User: The chemical problem here is charge of both signs. The patch to be covered, mostly helical with some loop, mixes arginines and lysines with glutamates, so a side chain that suits one spot may be repelled a few residues away. The target is elongation factor Ts from Bacteria, and the binder is a nanobody.

Target sequence: MARTDEFKTLVNNIAMQIAAMSPRYVRREDIPESVIAHEREVFRAQALEEGKPEAVVDRIVEGRIEKFYQEACLLEQAFIRDEERTVDDIIKDAITRTGENMLVRRFARFQLGESLEA
Starting nanobody: QVQLQESGGGLVQAGGSLRLSCKASGIRSIIYQMTWYRQAPGKERELVALIFNGGRTQTVDSVKGRFTISRDNVQNTVYLEMNNLKPEDTAVYYCNAQTLKNDREYWGQGTQVTVSS

A model of the two together, with the target as the first chain:
Amino acid sequence: MARTDEFKTLVNNIAMQIAAMSPRYVRREDIPESVIAHEREVFRAQALEEGKPEAVVDRIVEGRIEKFYQEACLLEQAFIRDEERTVDDIIKDAITRTGENMLVRRFARFQLGESLEA
Amino acid sequence: QVQLQESGGGLVQAGGSLRLSCKASGIRSIIYQMTWYRQAPGKERELVALIFNGGRTQTVDSVKGRFTISRDNVQNTVYLEMNNLKPEDTAVYYCNAQTLKNDREYWGQGTQVTVSS
């Protein structure tokens, strides 16, 4: 009973997160290298246009790429109902609280990509 | 109400070790990057090491192999383990946090590290 309600709450929270925050990917490993390369070029051009010294540009770009991951990847996004935790933290907590419930584990492992396609 | 609090600084002999800590409190956002900077008297503030929320790190060449940065994302705390300290490492060490929400930047007040020869 409580485990079924916990799973339903998780699924609803993820659906709400996707609708509100529009992640493009589930996890950073899903991003094609060409997309990352393009984002690097954009961020590098922006840093140079802002007058940043070339000696520090690469470090600035890596910071901006990290921020890009955390905006584009569902698991790395700040959870809209608790911005101190990521969506990944929420899912891990749900797995723990339900005693490794198989519905929650299967959803986390296999079904998040399908949620993005909706 | 945002506070970055450094600790772990002090006086140490050359060759010694220190572990700096910086706890961030009052931040209601994911901190995507935490950074240690240092500033020696009469010098510009310089980056020492940084760590991203995902755990990737960067460390400047002058402290490579001697300093290690790590973080605890649950406690919003970053650490700098400093080994084989040299007199040229003497500086005020500052903690910096950059948040995902509104891309805000926060600084600590600094902790003094003094390395005697």

What should I keep in mind before we change anything?

Advisor: On the target, the helices offer Arg28, Arg40, Arg59, Lys67, Glu62, Glu66, Glu71 and Asp89, with Gly63 and Gln70 among them. The loops add Ala78, Glu83, Glu84, Arg85 and Thr86. Nothing here is measured: a computational model predicts the structures and scores how each change should affect binding. Nanobody residues are simply counted along the chain. The starting design has no pose the model trusts, so its contacts are unknown.

User: Trial 1 makes Phe52Tyr + Arg56Pro, both in CDR2. How does the pair do?

Advisor: It is inferior by the score, so the start remains the best design so far. Neither version has a trustworthy pose, so contacts cannot explain the drop. One possible reason is that proline removes arginine's positive charge from a binder facing several glutamates, but the two mutations are not separated.

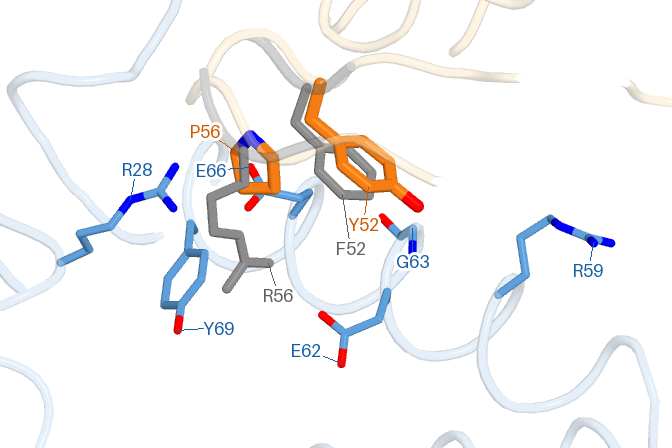
Close-up of Phe52Tyr and Arg56Pro, with old side chains gray, new ones orange and target residues, including Arg59, Glu62 and Glu66, blue. The close-ups each come from a single predicted structure, whose polar contacts are dashed; the text counts only contacts that most of the models share.

User: Trial 2 takes the starting design again and makes Phe52Tyr + Gln58Asp, also in CDR2. What happens?

Advisor: Computed binding goes up, and this becomes the best design so far. A usable pose now appears. Tyr52's side chain hydrogen-bonds to the backbone of the target's Gly63 and rests against Gly63 and Glu66, while Asp58 forms a salt bridge with the target's Arg59. Asp58 probably helps by bringing a negative charge to an arginine, which neutral glutamine cannot do. The pair shares the credit for now.

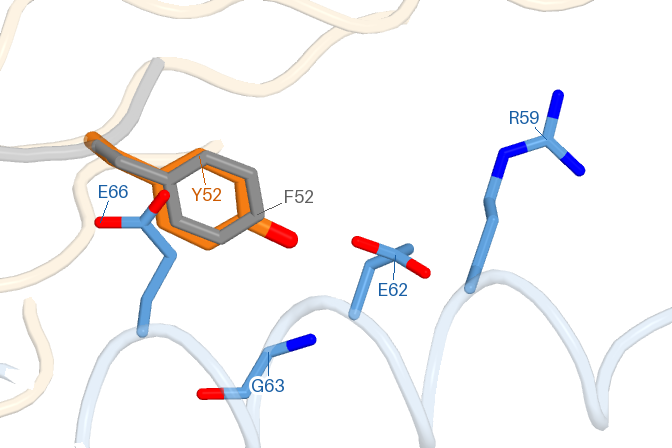
Close-up of Phe52Tyr beside the target's Arg59, Glu62, Gly63 and Glu66.

User: Trial 3 makes Ile30Arg in CDR1 + Thr59Glu at the end of CDR2. Does adding charge of both signs pay?

Advisor: The pair is predicted to be strongly damaging and is dropped. Before the change, Ile30 lies against the target's Ala78, Glu84, Arg85 and Thr86, and its backbone hydrogen-bonds with the backbone of Glu83. Thr59 only grazes the target's Arg59. With both mutations, the model no longer finds a reliable pose. Arginine probably fits poorly where a nonpolar side chain had been packed, though the share due to Thr59Glu is unknown.

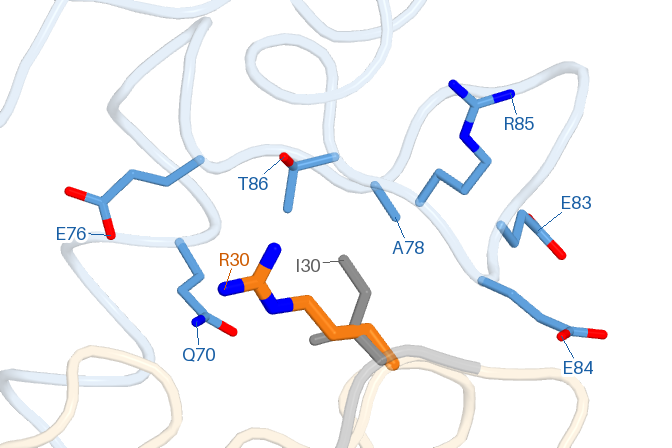
Close-up of Ile30Arg, laid onto the earlier design's pose, near the target's Ala78, Glu83, Glu84, Arg85 and Thr86.

User: Trial 4 makes a single mutation in CDR2, Asn53Tyr. What does the larger, aromatic side chain do?

Advisor: It gives a better predicted binder, which is carried forward. Asn53 has only a faint contact with the target's Gln70. Tyr53 instead packs against the target's Thr86 and hydrogen-bonds to Asp89. Tyrosine likely works because it combines a broad ring with a polar hydroxyl, and since nothing else changes, the gain belongs to this mutation.

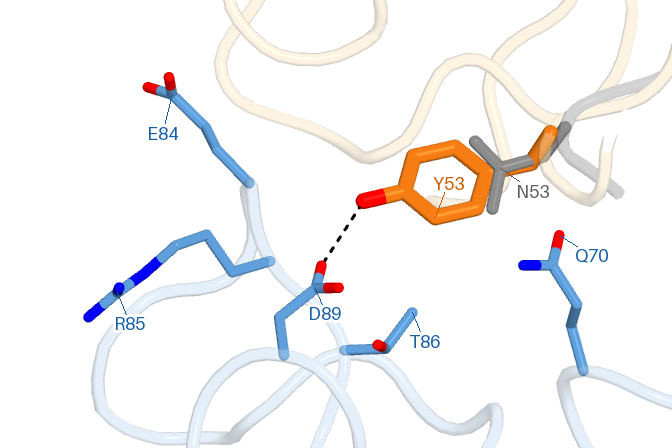
Close-up of Asn53Tyr with the target's Gln70, Glu84, Arg85, Thr86 and Asp89.

User: Trial 5 makes Tyr53Phe + Arg56Leu, so CDR2 becomes greasier at two positions. How does it score?

Advisor: Far lower, so both mutations are left out. In the best design so far, Tyr53 holds the target's Thr86 and Asp89, while Arg56 makes salt bridges with Glu62 and Glu66 and packs on Glu66. The variant has no dependable pose. Phenylalanine lacks the hydroxyl and leucine lacks the charge, so polar partners on the target are probably left unsatisfied. Which loss matters more cannot be told.

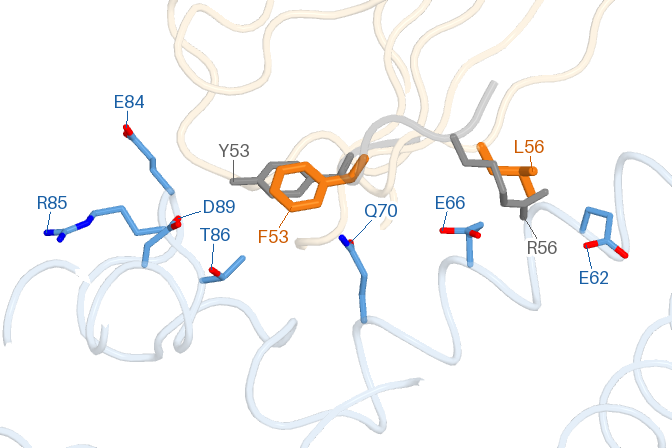
Close-up of Tyr53Phe and Arg56Leu with target residues including Glu62, Glu66, Thr86 and Asp89.

User: Trial 6 makes Arg28Lys in CDR1 + Tyr52Ile in CDR2. Is the swap harmless?

Advisor: No, it is a poorer predicted binder and is not kept. Lys28 still brushes the target's Glu83 but loses its light touch on Glu84. Ile52 packs on the target's Arg59, Glu62 and Gly63, without Tyr52's hydrogen bond to Gly63. The whole pose shifts: the binder's Leu47 and Leu50 gain packing on the target's Val56, and Leu47 also reaches Pro53, but Ile30 loses its packing on Ala78 and Glu84 and its backbone bond with Glu83. The new nonpolar contacts apparently do not make up for what is lost.

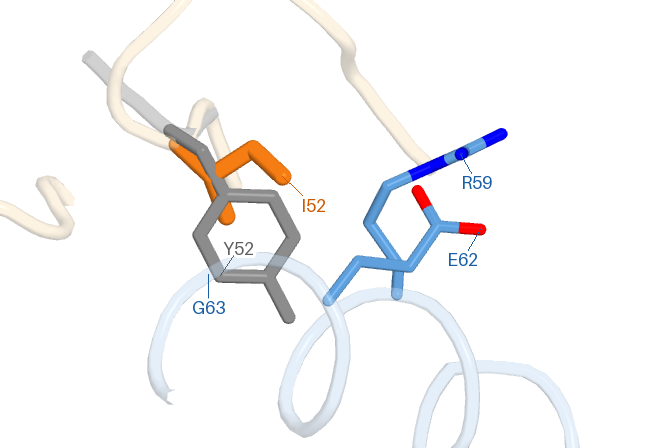
Close-up of Tyr52Ile near the target's Arg59, Glu62 and Gly63, with the old binder laid onto the new pose.

User: Trial 7 makes Arg28Tyr in CDR1 + Leu100Ala in CDR3. What does the model say?

Advisor: Computed binding goes down sharply, and the best design so far stands. Tyr28 does pack on the target's Glu84, where Arg28 had only a slight contact. Leu100, however, packs on the target's Lys67 and Gln70, and Ala100 hardly reaches them. The binder's Arg56 also ends up close to the target's own Arg28, a like charge. Alanine is probably too small to replace leucine's packing, but the trial does not separate that from the change at position 28.

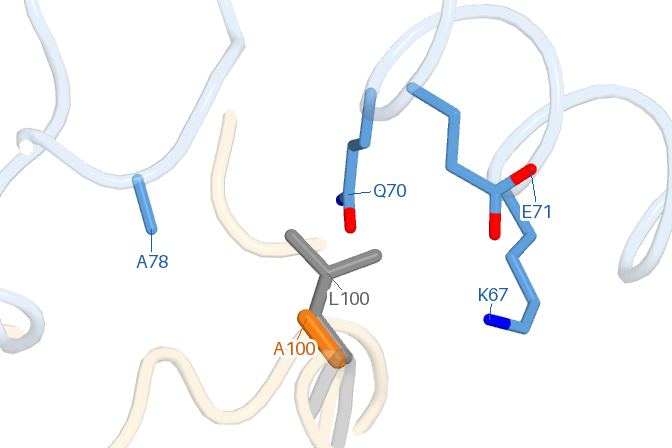
Close-up of Leu100Ala with the target's Lys67, Gln70, Glu71 and Ala78.

User: Trial 8 makes one mutation in CDR1, Tyr32Phe, which removes a hydroxyl. Does that matter?

Advisor: Hardly: the score stays about level, so the mutation is predicted to be tolerated but is not adopted. Tyr32 packs on the target's Lys67, while Phe32 spreads over Glu66, Lys67 and Gln70. Against that, the binder's Asp103 loses its packing on Lys67. The aromatic ring, which both versions have, is probably what counts here.

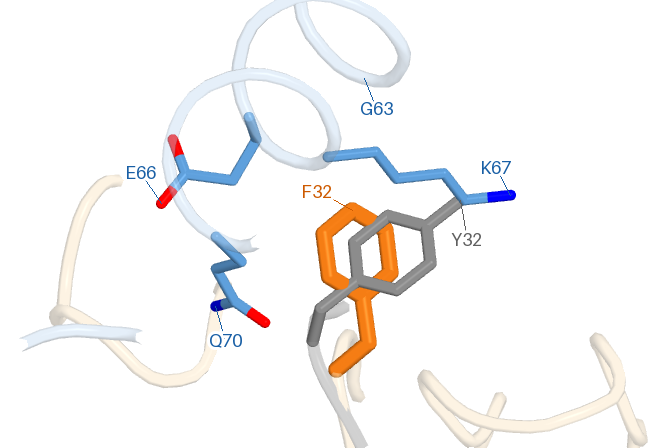
Close-up of Tyr32Phe with the target's Gly63, Glu66, Lys67 and Gln70.

User: Trial 9 makes Tyr32Phe + Gly54Ser, the second in CDR2. How does this pair compare with the best design so far?

Advisor: It is superior by the score and becomes the new best. Gly54 has no steady contact with the target, while Ser54 hydrogen-bonds to Glu66. Phe32 packs on Glu66 and Lys67. In exchange, Arg56 loses its packing on Glu66, and Asp103 again loses its packing on Lys67. Since Tyr32Phe alone is close to neutral in trial 8, the gain plausibly comes from the polar serine beside a glutamate, or from the two acting together.

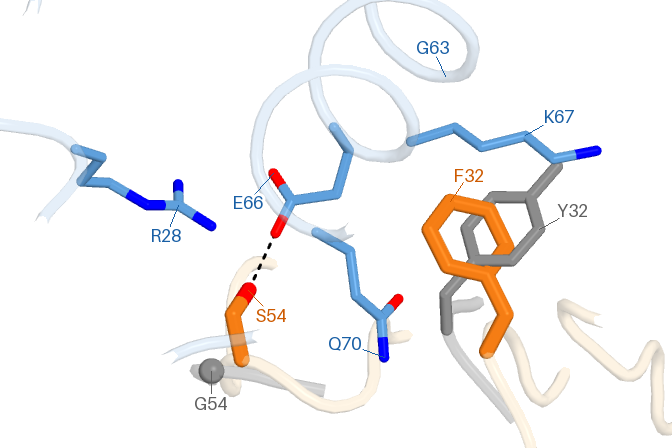
Close-up of Tyr32Phe and Gly54Ser with target residues including Gly63, Glu66 and Lys67.

User: Trial 10 makes Ile31Val in CDR1, a slight trim. Any effect?

Advisor: Essentially none, and the best design so far is unchanged. Neither Ile31 nor Val31 has a steady contact with the target. Both are nonpolar and similar in size, so a level score is unsurprising.

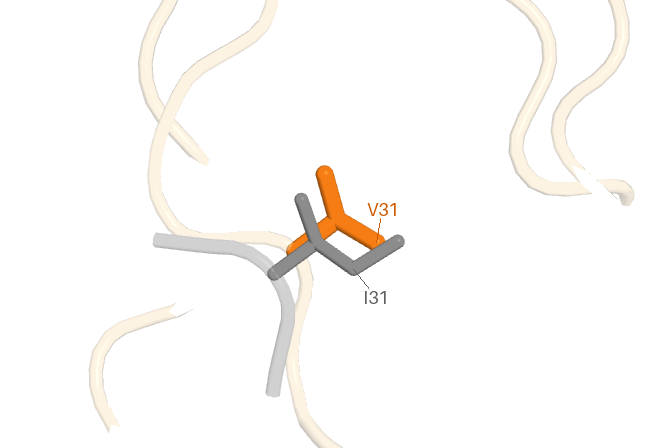
Close-up of Ile31Val, with no target residue near enough to be drawn.

User: Trial 11 makes Ile27Leu + Ile30Leu, both in CDR1. Does the shape of the side chain matter?

Advisor: Not noticeably: the pair scores about even and is not carried forward. Leu27 gives up a slight touch on the target's Glu84. Leu30 keeps its packing on Ala78, Glu84 and Arg85 and its backbone bond with Glu83, losing only Thr86. Elsewhere, Phe32 gains packing on the target's Gln70, and Arg56 gains packing on Glu66 and a hydrogen bond to the backbone of Glu62. Leucine probably serves at position 30 because it is as nonpolar as isoleucine and similar in size.

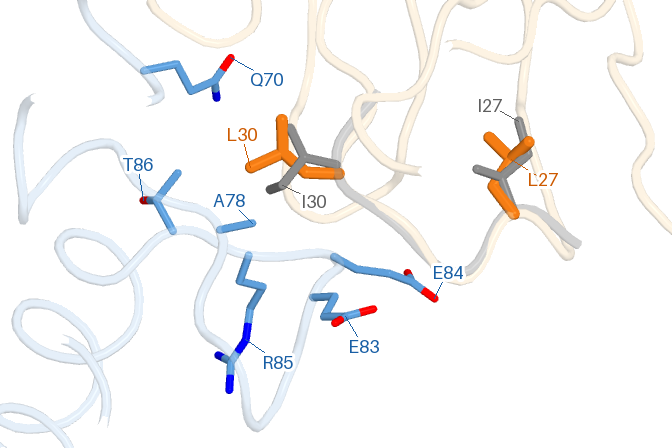
Close-up of Ile27Leu and Ile30Leu with target residues including Ala78, Glu83, Glu84, Arg85 and Thr86.

User: Trial 12 makes Ile30Lys alone. With Glu83 and Glu84 nearby, does a positive charge find a partner?

Advisor: Apparently not: the mutation is predicted to be severely damaging and is rejected. Ile30's packing on the target's Ala78, Glu84, Arg85 and Thr86 and its backbone bond with Glu83 give way to a variant with no pose worth trusting. The likely cost is a charged chain where nonpolar packing is needed, with Arg85 close by. Here no second mutation clouds the result.

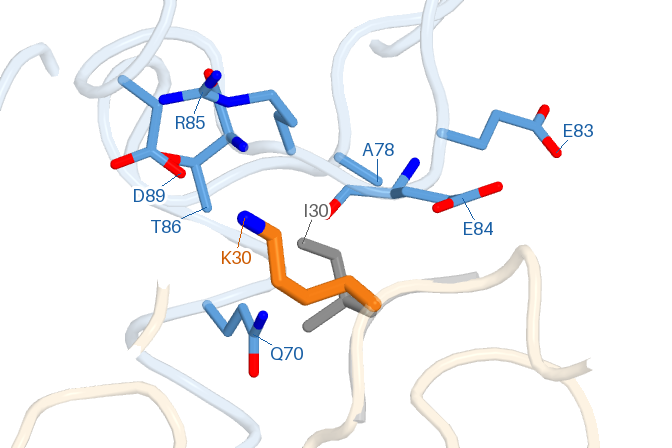
Close-up of Ile30Lys, laid onto the earlier design's pose, with target residues including Ala78, Glu83, Glu84 and Arg85.

User: Trial 13 makes Ser29Tyr in CDR1 + Tyr52His in CDR2. How does the model rate it?

Advisor: As a much poorer predicted binder, so neither mutation is kept. Ser29 makes only light contact with the target's Glu83 and Glu84, while Tyr52 packs on Gly63 and Glu66. The variant's pose is too uncertain to read. Histidine's smaller ring may cover less of the target than tyrosine's, but a bulky Tyr29 could equally be at fault.

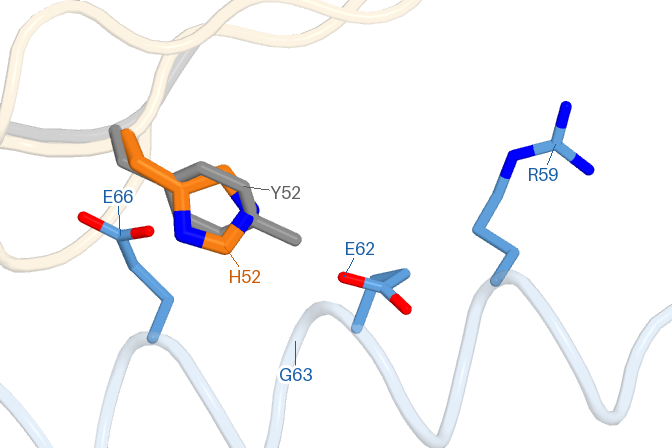
Close-up of Tyr52His, laid onto the earlier design's pose, with the target's Arg59, Glu62, Gly63 and Glu66.

User: Trial 14 makes Ile30Val in CDR1 + Tyr52Phe in CDR2. Both are conservative; are they neutral?

Advisor: No, computed binding goes down, and the best design so far holds. The contacts barely show why. Val30 keeps everything except its packing on the target's Thr86, a contact Leu30 also loses in trial 11 at no clear cost. Phe52 still packs on Gly63 and Glu66, as Tyr52 does. The missing hydroxyl may matter, but that is a guess.

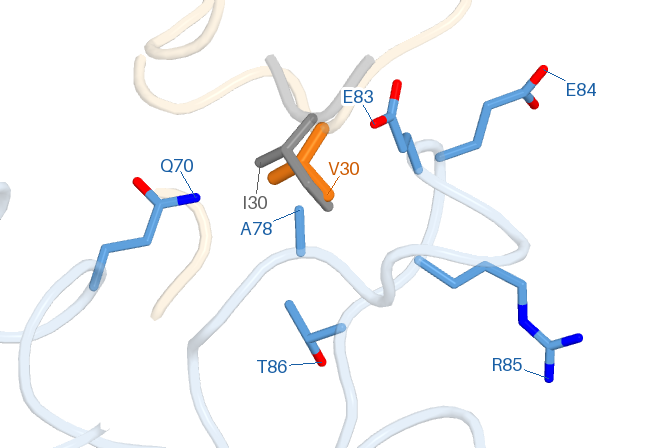
Close-up of Ile30Val with target residues including Ala78, Glu83, Glu84, Arg85 and Thr86.

User: Trial 15 makes Ile27Gln, a polar side chain at the start of CDR1. Does it help?

Advisor: It neither helps nor hurts to any clear degree, and it is not adopted. Both Ile27 and Gln27 just graze the target's Glu84, and Phe32 gains packing on Gln70. A position with so little contact can probably accept either a polar or a nonpolar side chain.

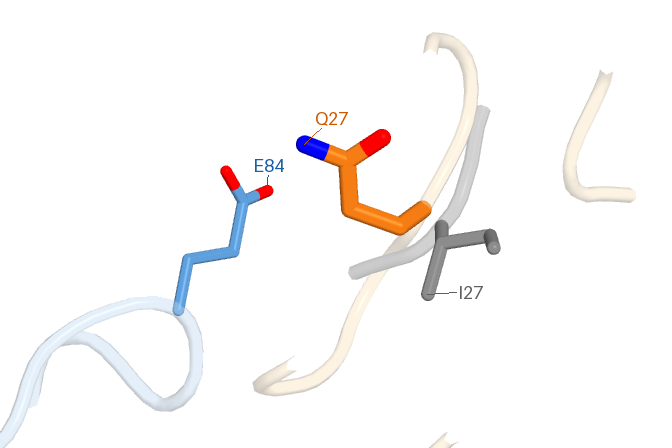
Close-up of Ile27Gln near the target's Glu84.

User: Trial 16 makes Arg56Tyr in CDR2 + Asp103Arg in CDR3. What becomes of the charges?

Advisor: The pair is far inferior by the score and is discarded. Arg56 makes salt bridges with the target's Glu62 and Glu66 and packs on Glu62, despite lying near the like-charged Arg40. Asp103 has a salt bridge with the target's Lys67. The variant yields no convincing pose. Tyrosine cannot replace arginine's charge, and an arginine at 103 would probably repel Lys67, but the two effects are not separated.

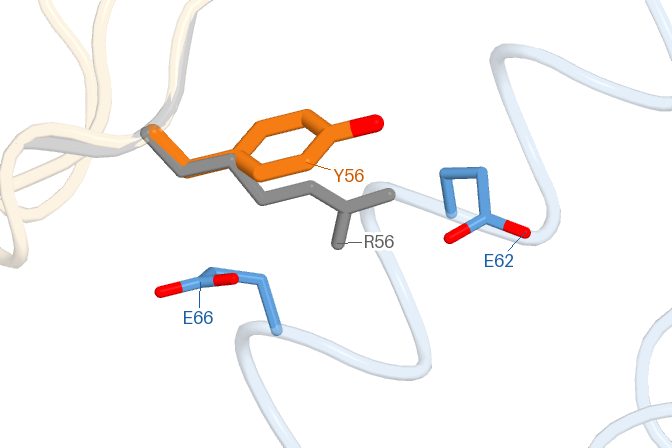
Close-up of Arg56Tyr, laid onto the earlier design's pose, with the target's Glu62 and Glu66.

User: Trial 17 makes Asp58Thr alone in CDR2. How much rests on that aspartate?

Advisor: A great deal, by the prediction: computed binding falls steeply, and Asp58 stays. It holds the target's Arg59 through a salt bridge, and with Thr58 the model loses its reliable pose. Threonine is polar but uncharged, so it probably cannot stand in for that charge pairing.

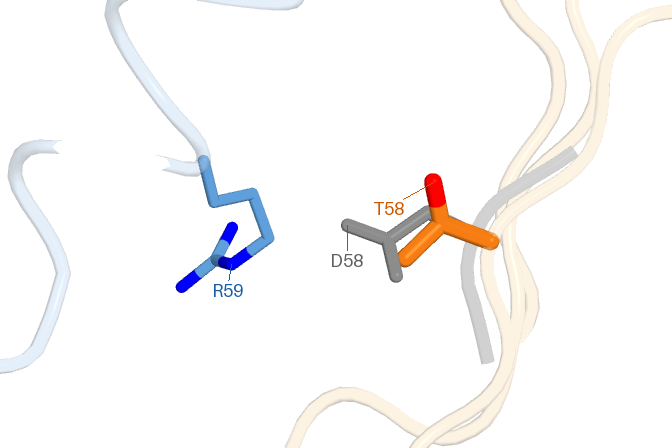
Close-up of Asp58Thr near the target's Arg59.

User: Which design comes out on top?

Advisor: The one from trial 9, which carries Tyr32Phe, Phe52Tyr, Asn53Tyr, Gly54Ser and Gln58Asp. It is predicted to be a far better binder than the start, and the model has moderate confidence in its interface.

Best design overall: QVQLQESGGGLVQAGGSLRLSCKASGIRSIIFQMTWYRQAPGKERELVALIYYSGRTDTVDSVKGRFTISRDNVQNTVYLEMNNLKPEDTAVYYCNAQTLKNDREYWGQGTQVTVSS

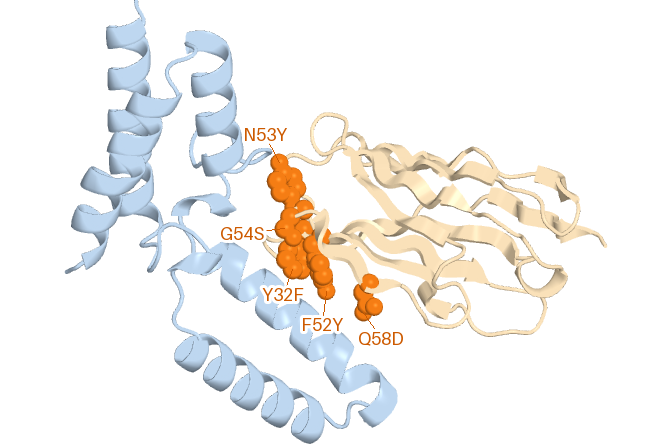
The whole final complex, with the target pale blue, the binder pale orange and the side chains that differ from the start shown as orange spheres.

User: What, then, does this target want from a binder?

Advisor: The predictions favor matching each charge and keeping nonpolar side chains where they pack. The clearest case is position 58, which needs a negative charge for the target's Arg59; threonine alone ruins the prediction. Position 56 seems to want arginine for Glu62 and Glu66, since proline, leucine and tyrosine all score worse there, though always alongside another mutation. Asp103 suits Lys67, but its one replacement is also part of a pair.

Position 30 calls for a nonpolar side chain against Ala78, Glu84, Arg85 and Thr86. Isoleucine serves, and leucine looks acceptable; lysine fails on its own, and arginine fails in a pair. Leu100 appears to fill a similar role over Lys67 and Gln70, with alanine probably too small.

Tyrosine at 53 earns its place alone, by reaching Thr86 and Asp89. Tyrosine at 52 is favored over isoleucine, histidine and phenylalanine, but only in paired tests. Position 32 wants an aromatic ring, with or without the hydroxyl, and serine at 54 probably adds a useful hydrogen bond to Glu66. Positions 27 and 31 matter little. What to avoid is a charge at position 30, or the loss of one at 58 and probably at 56.